# Side-chain swaps in a nanobody against a Dyadobacter protein

The target is a Por secretion system C-terminal sorting domain-containing protein from Dyadobacter.

Target sequence: MKYLYALLFTALFWSCNNPPEIEAEPVLTLVTYPNPSRELIRIYVKNDIQAQFTLQIFDPEGEVVYEGSVPEGDPTNDFVISVTDFGTGAFHAVLRMNGSVYTKKFMVL

Starting nanobody, numbered sequentially along the chain: QLQLVESGGGLVQAGGSMRLSCAASRNIINYDFGWHRQAPGKQRELVAKIRRGDTDYADSVKGRFTISRDNTKNTVYLQMNSLKVEDTAVYYCAAQRRYVKDPYWGQGTQVTVSS

Folding the sequences together gives this model.
């Protein structure tokens, strides 16, 4: 992509008249933010077909500090979770959906 | 994972006293605790509960039992006074935290009150 984009611009000087092309962000199934977190972690689940899923958060010692389950057909896919009583360090969000497991690490300060 | 170990159970005469302990494997500051009991042929029942500063008791034990916690020792206690034969049961420690539906349970300790 980077190399191909550079080659296209060197071959086609004419492209300077167009607004910069914004590359599409990679589609991510499990997104957590902000990183680091101080008060809240927001978790987004891409779930276009409204499949059943489970979501857990594990603390640095492997203790579960959050569990949630969303049934099939439920549109819920955005979670705002207080982390003020989680402790500090490296946490892992774990999504189980459609027989797959997705993980994201985030820091709590 | 959080592990809970009860101790202090045994045989005691009616009118006596006993203290149960629940030792936790991790820091307990963010957990609520309860003592439950199960007598033979009965369903498990909540006996006492402690949240940060609040306690609550089953009517059958009010004034006789006291739940307390020592966060520095990661231990929860049940002081049982004026014991009655009907207090005979297996006593279980339970820990609960925000966002986690299922509590953690200890193995239980037998308390037997003889007349």
């Amino acid at each position: 992509m980077k190399y191909l984009y550079a080659l296209l611009f060197t071959a086609l000087f004419w492209s300077c008249n167009n607004p910069p092309e914004i590359e599409a962000e990679p589609v991510l199934t499990l997104v957590t933010y902000p990183n680091p977190s101080r008060e809240l972690i927001r978790i987004y689940v891409k779930n276009d077909i409204q499949a059943q899923f489970t979501l857990q958060i594990f603390d640095p010692e492997g203790e579960v500090v959050y569990e949630g389950s969303v049934p099939e057909g439920d549109p819920t896919n955005d979670f705002v979770i207080s982390v003020t009583d989680f402790g500090t360090g490296a946490f892992h969000a774990v999504l189980r959906m459609n027989g797959s497991v997705y993980t994201k690490k985030f820091m709590v300060l | 994972q959080l592990q809970l170990v009860e101790s202090g159970g045994g045989l005691v005469q009616a009118g006596g006293s006993m203290r149960l302990s629940c030792a936790a494997s991790r820091n307990i500051i963010n957990y609520d605790f309860g003592w439950h009991r199960q007598a033979p042929g009965k369903q498990r029942e909540l006996v006492a509960k402690i949240r940060r500063g609040d306690t609550d008791y089953a009517d059958s034990v009010k004034g006789r039992f006291t739940i307390s916690r020592d966060n520095t020792k990661n231990t929860v206690y049940l002081q049982m006074n004026s014991l009655k034969v009907e207090d005979t049961a297996v006593y279980y420690c339970a820990a609960q935290r925000r966002y986690v539906k299922d509590p953690y349970w200890g193995q239980g300790t037998q308390v037997t009150v003889s007349s």

All structures and outcomes below are a model's predictions, and none has been verified by experiment.

## Trial 1: R98Y

The starting design is the first parent. The swap R98Y puts tyrosine in place of Arg98, in the binder's CDR3 loop, which only grazes target Ser82 and Asp85.

Computed binding goes down sharply. The model cannot place the variant reliably, so there are no new contacts to examine. Arginine may matter for its positive charge near an acidic surface, or the ring may fit poorly in the loop.

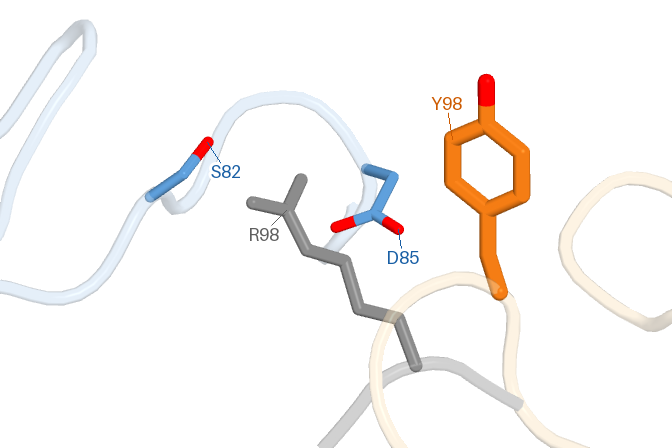
R98Y is laid onto the parent's pose, with the old side chain gray, the new one orange, and target Ser82 and Asp85 blue. In every panel, a dashed line is a polar contact in that particular model; a bond that most other predictions lack is treated as absent in the text.

## Trial 2: N30Y

In the binder's CDR1, Asn30 rests against target Asp85 and hydrogen-bonds to its backbone. N30Y exchanges this small amide for an aromatic ring.

Computed binding goes up by a wide margin, and the variant becomes the parent. Tyr30 lies across target Asp85, Phe86 and Gly87. Elsewhere, binder Arg97 gains salt bridges to target Asp59 and Glu63, and binder Tyr31 settles against that glutamate, although binder Leu2 loses its backbone hydrogen bond to it. The broad ring probably covers this target loop better and helps seat the neighboring side chains.

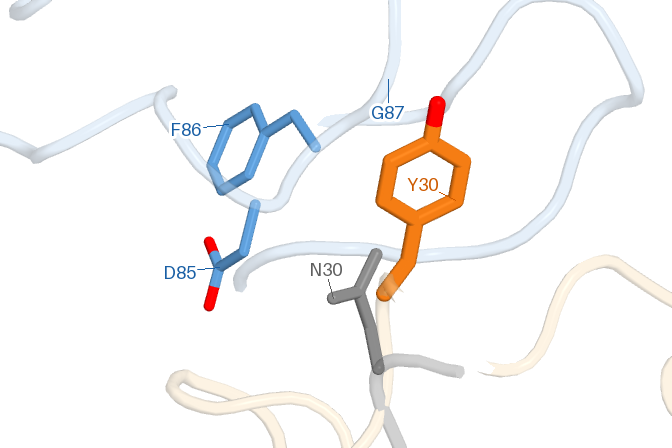
N30Y is shown beside target Asp85, Phe86 and Gly87.

## Trial 3: R26S

R26S shortens a CDR1 arginine that forms salt bridges with target Asp59, Glu61 and Glu63 and lies against both glutamates.

The result is a large drop in computed binding. Ser26 makes no lasting contact, and target Glu63 also loses its packing with binder Tyr31 and its salt bridge with binder Arg97. A new backbone hydrogen bond from binder Gln1 to that glutamate does not compensate. Serine appears to lack both the reach and the charge for this acidic cluster.

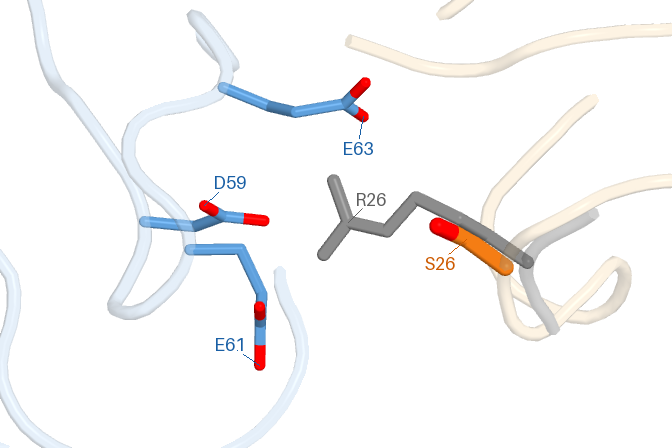
R26S is shown with target Asp59, Glu61 and Glu63.

## Trial 4: R98Q

In the current parent, binder Arg98 hydrogen-bonds to target Ser82. R98Q keeps a long, polar side chain but removes the charge.

Computed binding goes down steeply. Gln98 merely brushes target Asp85, while binder Arg97 loses its salt bridges and binder Tyr31 its packing against target Glu63. Tyrosine and glutamine differ in shape but are both neutral, which suggests that charge matters here, perhaps along with a role in positioning CDR3.

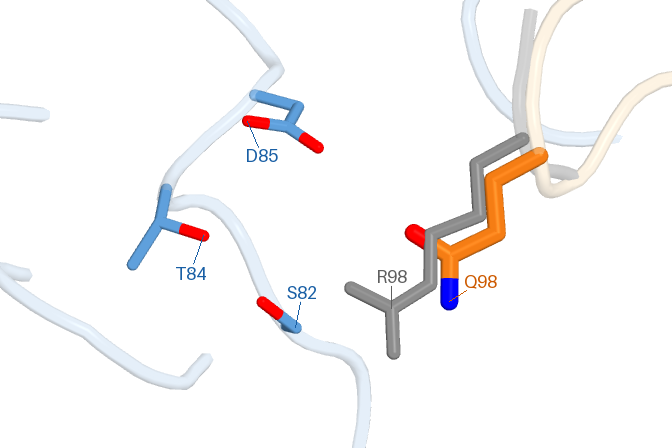
R98Q appears near target Ser82, Thr84 and Asp85.

## Trial 5: D32I

Binder Asp32, in CDR1, has no persistent contact with the target. D32I replaces it with a branched hydrophobic residue.

Computed binding goes up, and the swap is carried forward. Ile32 makes no persistent contact either, so direct interactions do not explain the gain. Removing a negative charge may ease the approach to an acidic site, or isoleucine may support the loop better.

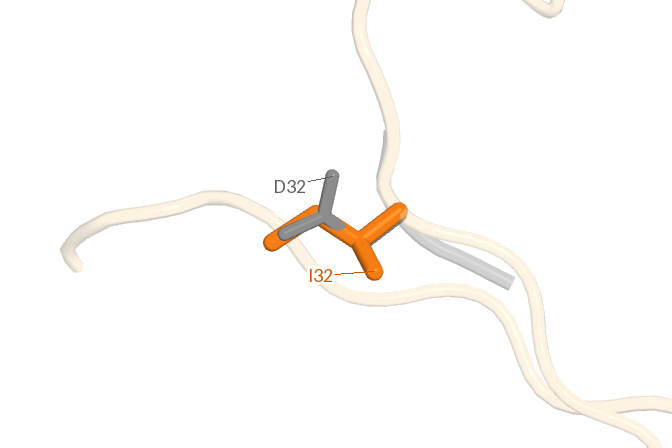
D32I is shown with no target residue close enough to draw.

## Trial 6: I29N

I29N puts a polar amide in place of Ile29, another CDR1 residue without a stable partner on the target.

With this swap computed binding rises, giving a new parent. Asn29 only skims target Asp85. Binder Tyr30 stops packing against that aspartate, and binder Arg26 loses its salt bridge to target Glu61. These changes do not account for the improvement; asparagine may simply suit the loop's shape or exposure to water.

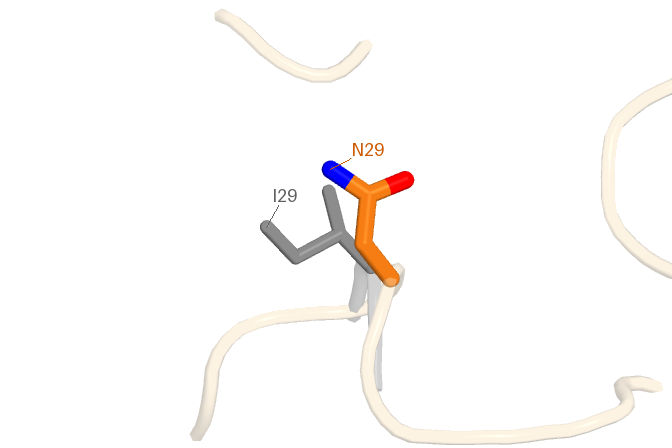
I29N is shown without target residues, as none lies near enough to draw.

## Trial 7: Y30K

Binder Tyr30 now rests on target Gly87. Y30K trades its ring for a flexible, positively charged chain.

Computed binding falls far below the parent's. Lys30 makes only glancing contact with target Asp59, Glu61, Asp85, Phe86 and Gly87. Binder Arg26 exchanges its salt bridge with target Asp59 for one with Glu61, and binder Arg52 gains a hydrogen bond to the backbone of target Thr84. Even among acidic neighbors, charge seems a poor substitute for a flat packing surface.

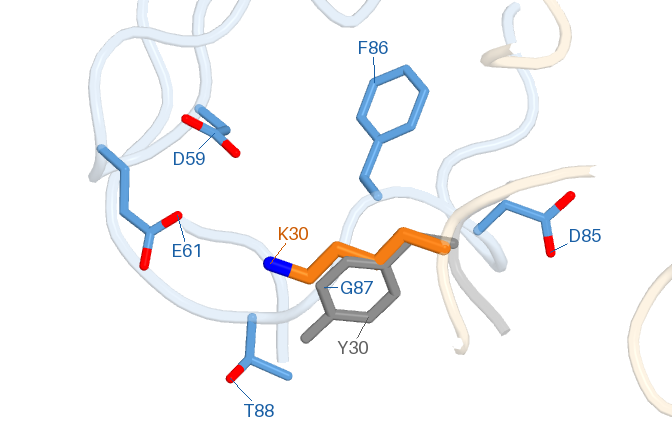
Y30K is shown among target Asp59, Glu61 and Asp85 through Thr88.

## Trial 8: Y30N

Y30N returns the starting asparagine to the binder position over target Gly87, now with Asn29 and Ile32 in the same CDR.

Computed binding goes down heavily. Asn30 leans on target Asp85 instead, and binder Arg97 loses its hydrogen bond to the backbone of target Phe86. Binder Arg26 gains contacts with target Glu61 and Glu63, but these do not offset the loss. Glycine leaves its backbone accessible, and a ring can probably cover it as a short amide cannot.

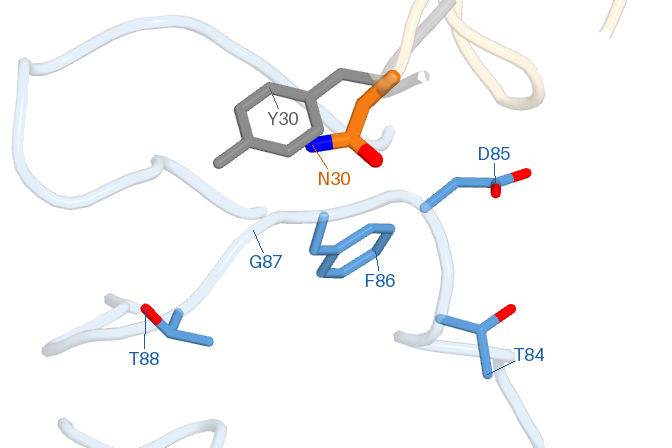
Y30N appears beside target Thr84 through Thr88.

## Trial 9: R97G

Arg97, in the binder's CDR3, forms salt bridges with target Asp59 and Glu63, lies against Val65, and hydrogen-bonds to the backbones of Asp85 and Phe86. R97G removes its side chain.

The loss in computed binding is large, and no dependable bound arrangement emerges. Arginine likely ties the two target loops to the binder, whereas glycine offers no such link and may also loosen CDR3.

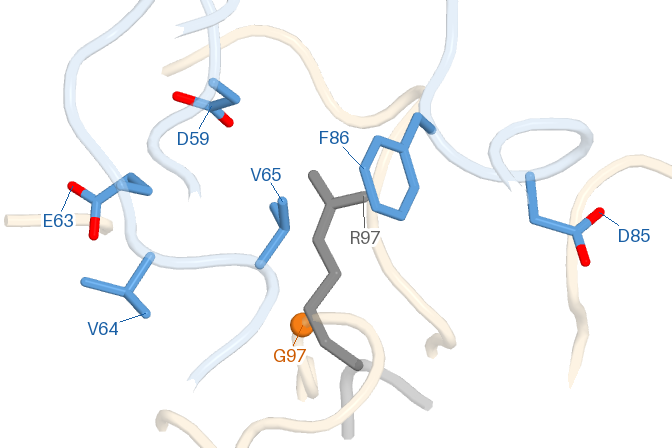
R97G is shown with target Asp59, Glu63, Val64, Val65, Asp85 and Phe86.

## Trial 10: Y104H

Y104H places a smaller ring at binder Tyr104, a CDR3 residue that both hydrogen-bonds to target Glu63 and presses against it.

Computed binding is about the same, and the parent is retained. His104 keeps the hydrogen bond without the packing, while binder Arg26 regains its salt bridge to target Glu61. A ring that can donate a hydrogen bond may be enough here.

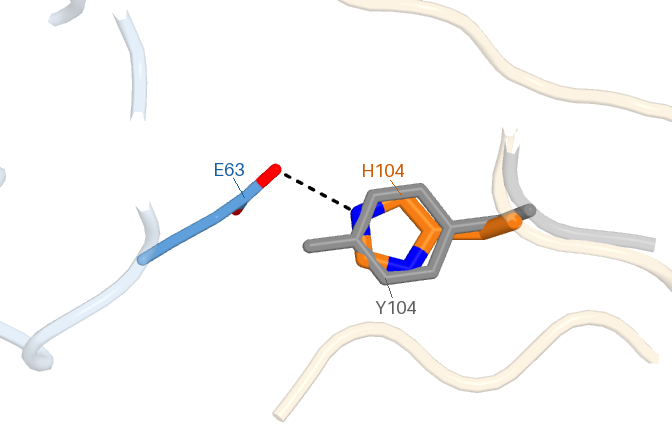
Y104H is shown next to target Glu63.

## Trial 11: R26P

The parent's Arg26 pairs with target Asp59 and Glu63 and rests against Glu61. R26P substitutes proline, whose ring restricts the backbone.

Computed binding drops steeply, and the model finds no convincing way to seat the variant. Proline may distort CDR1, but since serine also fares badly, loss of the long, positive side chain is the simpler explanation.

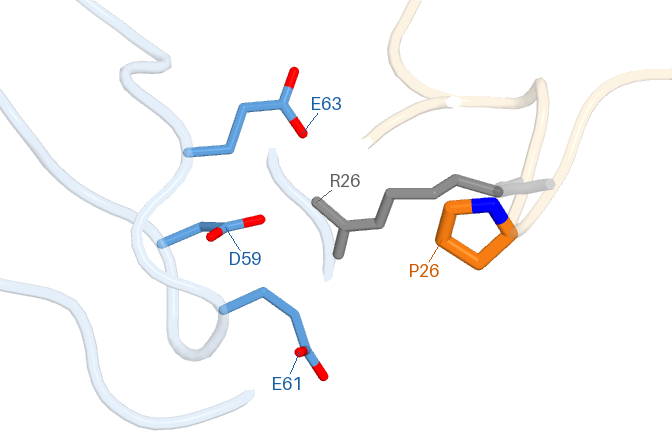
R26P is laid onto the parent's pose beside target Asp59, Glu61 and Glu63.

## Trial 12: R52A

From the binder's CDR2, Arg52 hydrogen-bonds to target Thr84. R52A trims its side chain to a methyl group.

Computed binding holds roughly level, so the parent stays. Ala52 has no regular contact with the target. The lost hydrogen bond apparently contributes little, as can happen when water serves both partners equally well.

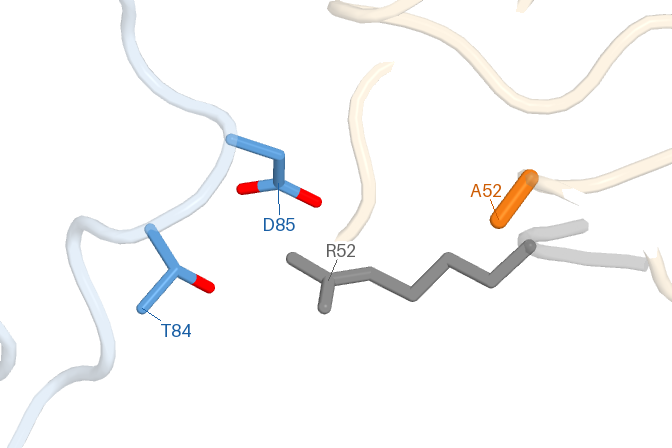
R52A is shown with target Thr84 and Asp85.

## Trial 13: K101S

K101S replaces a CDR3 lysine that lightly touches target Glu67 with a small, neutral residue.

There is no appreciable change in computed binding, and the swap is not kept. Ser101 does not engage the target consistently. Opposite charges need not form a useful pair just because they are close, and this lysine seems dispensable.

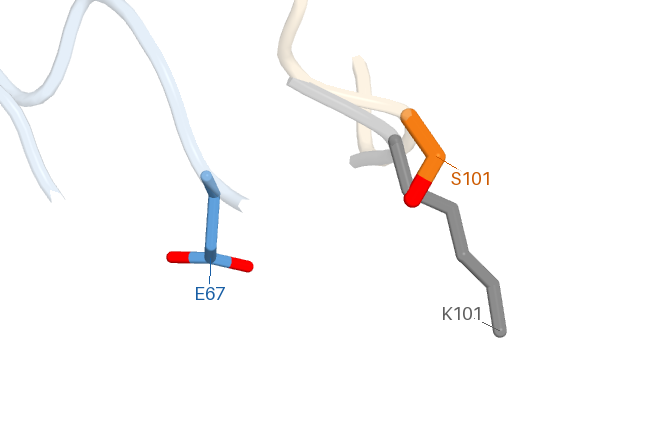
K101S appears near target Glu67.

## Trial 14: Y99T

Binder Tyr99, in CDR3, nestles against target Tyr66, Ile81 and Phe86. It also hydrogen-bonds to the backbone of target Ser82, and its own backbone pairs with that of target Glu67. Y99T keeps a hydroxyl on a much shorter side chain.

Computed binding goes down a long way. Thr99 preserves the pairing with target Glu67 and the contact with Tyr66, and adds a hydrogen bond to the backbone of Val65. It no longer reaches target Ile81, Ser82 or Phe86, so the likely cost is an underfilled hydrophobic patch.

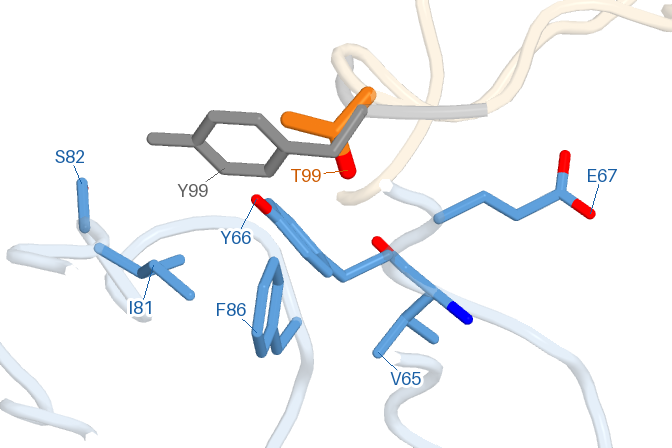
Y99T is shown with target Val65, Tyr66, Glu67, Ile81, Ser82 and Phe86.

## Trial 15: Y99E

Y99E puts glutamate, longer than threonine and negatively charged, where the binder's ring meets target Tyr66, Ile81 and Phe86.

A large fall in computed binding follows, and the variant's position on the target is uncertain. Like threonine, glutamate lacks the aromatic surface this patch seems to need. Its charge would also be costly to bury, especially near acidic target residues.

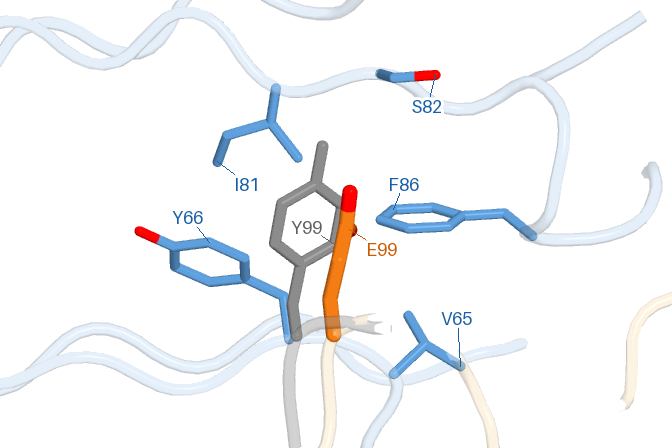
Y99E appears among target Val65, Tyr66, Ile81, Ser82 and Phe86.

## Trial 16: V100L

Binder Val100, in CDR3, lies along the target strand from Val64 to Glu67. V100L adds a carbon and moves the branch point away from the backbone.

Computed binding goes down. Leu100 touches the same residues, and binder Arg98 gains a hydrogen bond to target Ser82, but binder Tyr99 loses its backbone pairing with target Glu67. Valine favors an extended backbone, and the bulkier leucine may nudge the loop away from the strand.

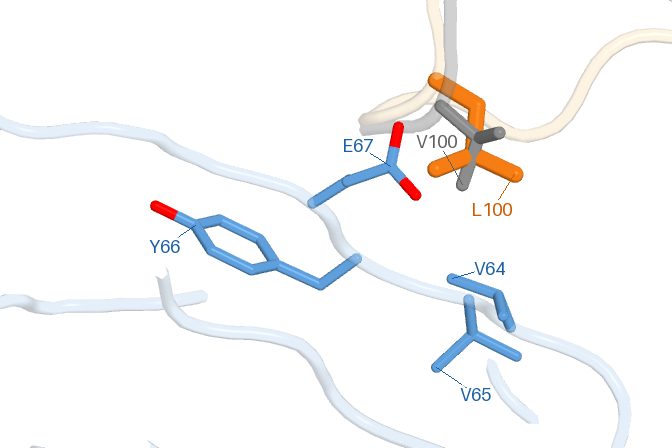
V100L is shown along target Val64, Val65, Tyr66 and Glu67.

## Trial 17: Y30A

Y30A leaves a methyl group where binder Tyr30 covers target Gly87.

Computed binding ends up much lower. Ala30 scarcely reaches target Asp85. Binder Tyr31 and Tyr104 lose their packing against target Glu63, and binder Arg97 loses its hydrogen bond to the backbone of target Phe86. Together with the lysine and asparagine variants, this suggests that the ring both supplies packing and steadies nearby contacts.

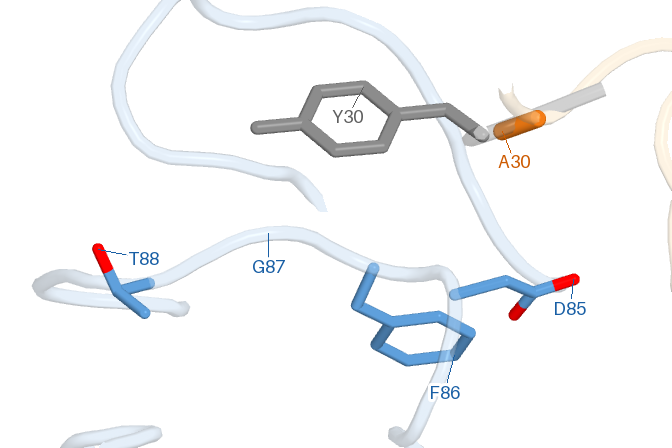
Y30A is shown beside target Asp85, Phe86, Gly87 and Thr88.

## Trial 18: R52K

R52K keeps the positive charge of binder Arg52 but changes the group that hydrogen-bonds to target Thr84.

Computed binding is essentially unchanged, and the parent stands. Lys52 makes only faint contact with target Thr84 and Asp85. Since alanine does about as well, neither the charge nor the hydrogen bond seems important here.

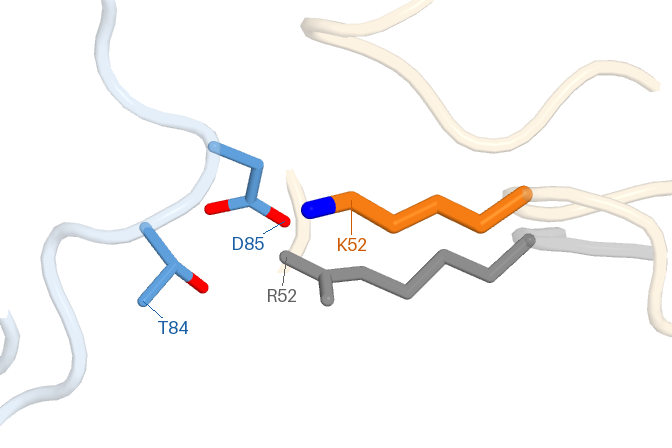
R52K appears with target Thr84 and Asp85.

## What the predictions favor

The best design is I29N+N30Y+D32I, with computed binding far above the start's and a confidently predicted interface.

Final sequence: QLQLVESGGGLVQAGGSMRLSCAASRNINYYIFGWHRQAPGKQRELVAKIRRGDTDYADSVKGRFTISRDNTKNTVYLQMNSLKVEDTAVYYCAAQRRYVKDPYWGQGTQVTVSS

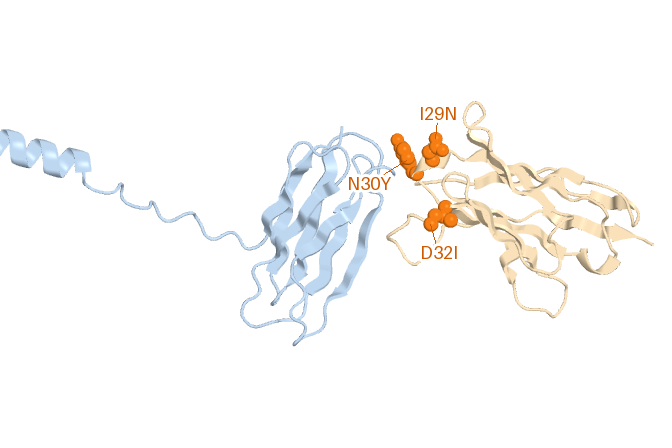
The final complex is shown with the target pale blue, the binder pale orange and the side chains changed by I29N+N30Y+D32I as orange spheres.

The predictions favor a binder that meets the target's acidic loop, especially Asp59 and Glu63, with arginines at positions 26 and 97. Binder Arg98 is also favored despite its sparse contacts. Binder Tyr31 and Tyr104 add hydrogen bonds to target Glu63, and histidine serves about equally at 104.

Shape matters alongside charge. The model prefers tyrosine at binder position 30, over target Gly87, and at 99, against target Tyr66, Ile81 and Phe86, with a compact valine at 100 along the target strand. With little or no direct contact, binder Asn29 is preferred to isoleucine and Ile32 to aspartate, while positions 52 and 101 tolerate the swaps tried.

For predicted binding, the binder swaps to avoid are those that neutralize Arg26, Arg97 or Arg98, put a small or charged residue in place of Tyr30 or Tyr99, or lengthen Val100 to leucine.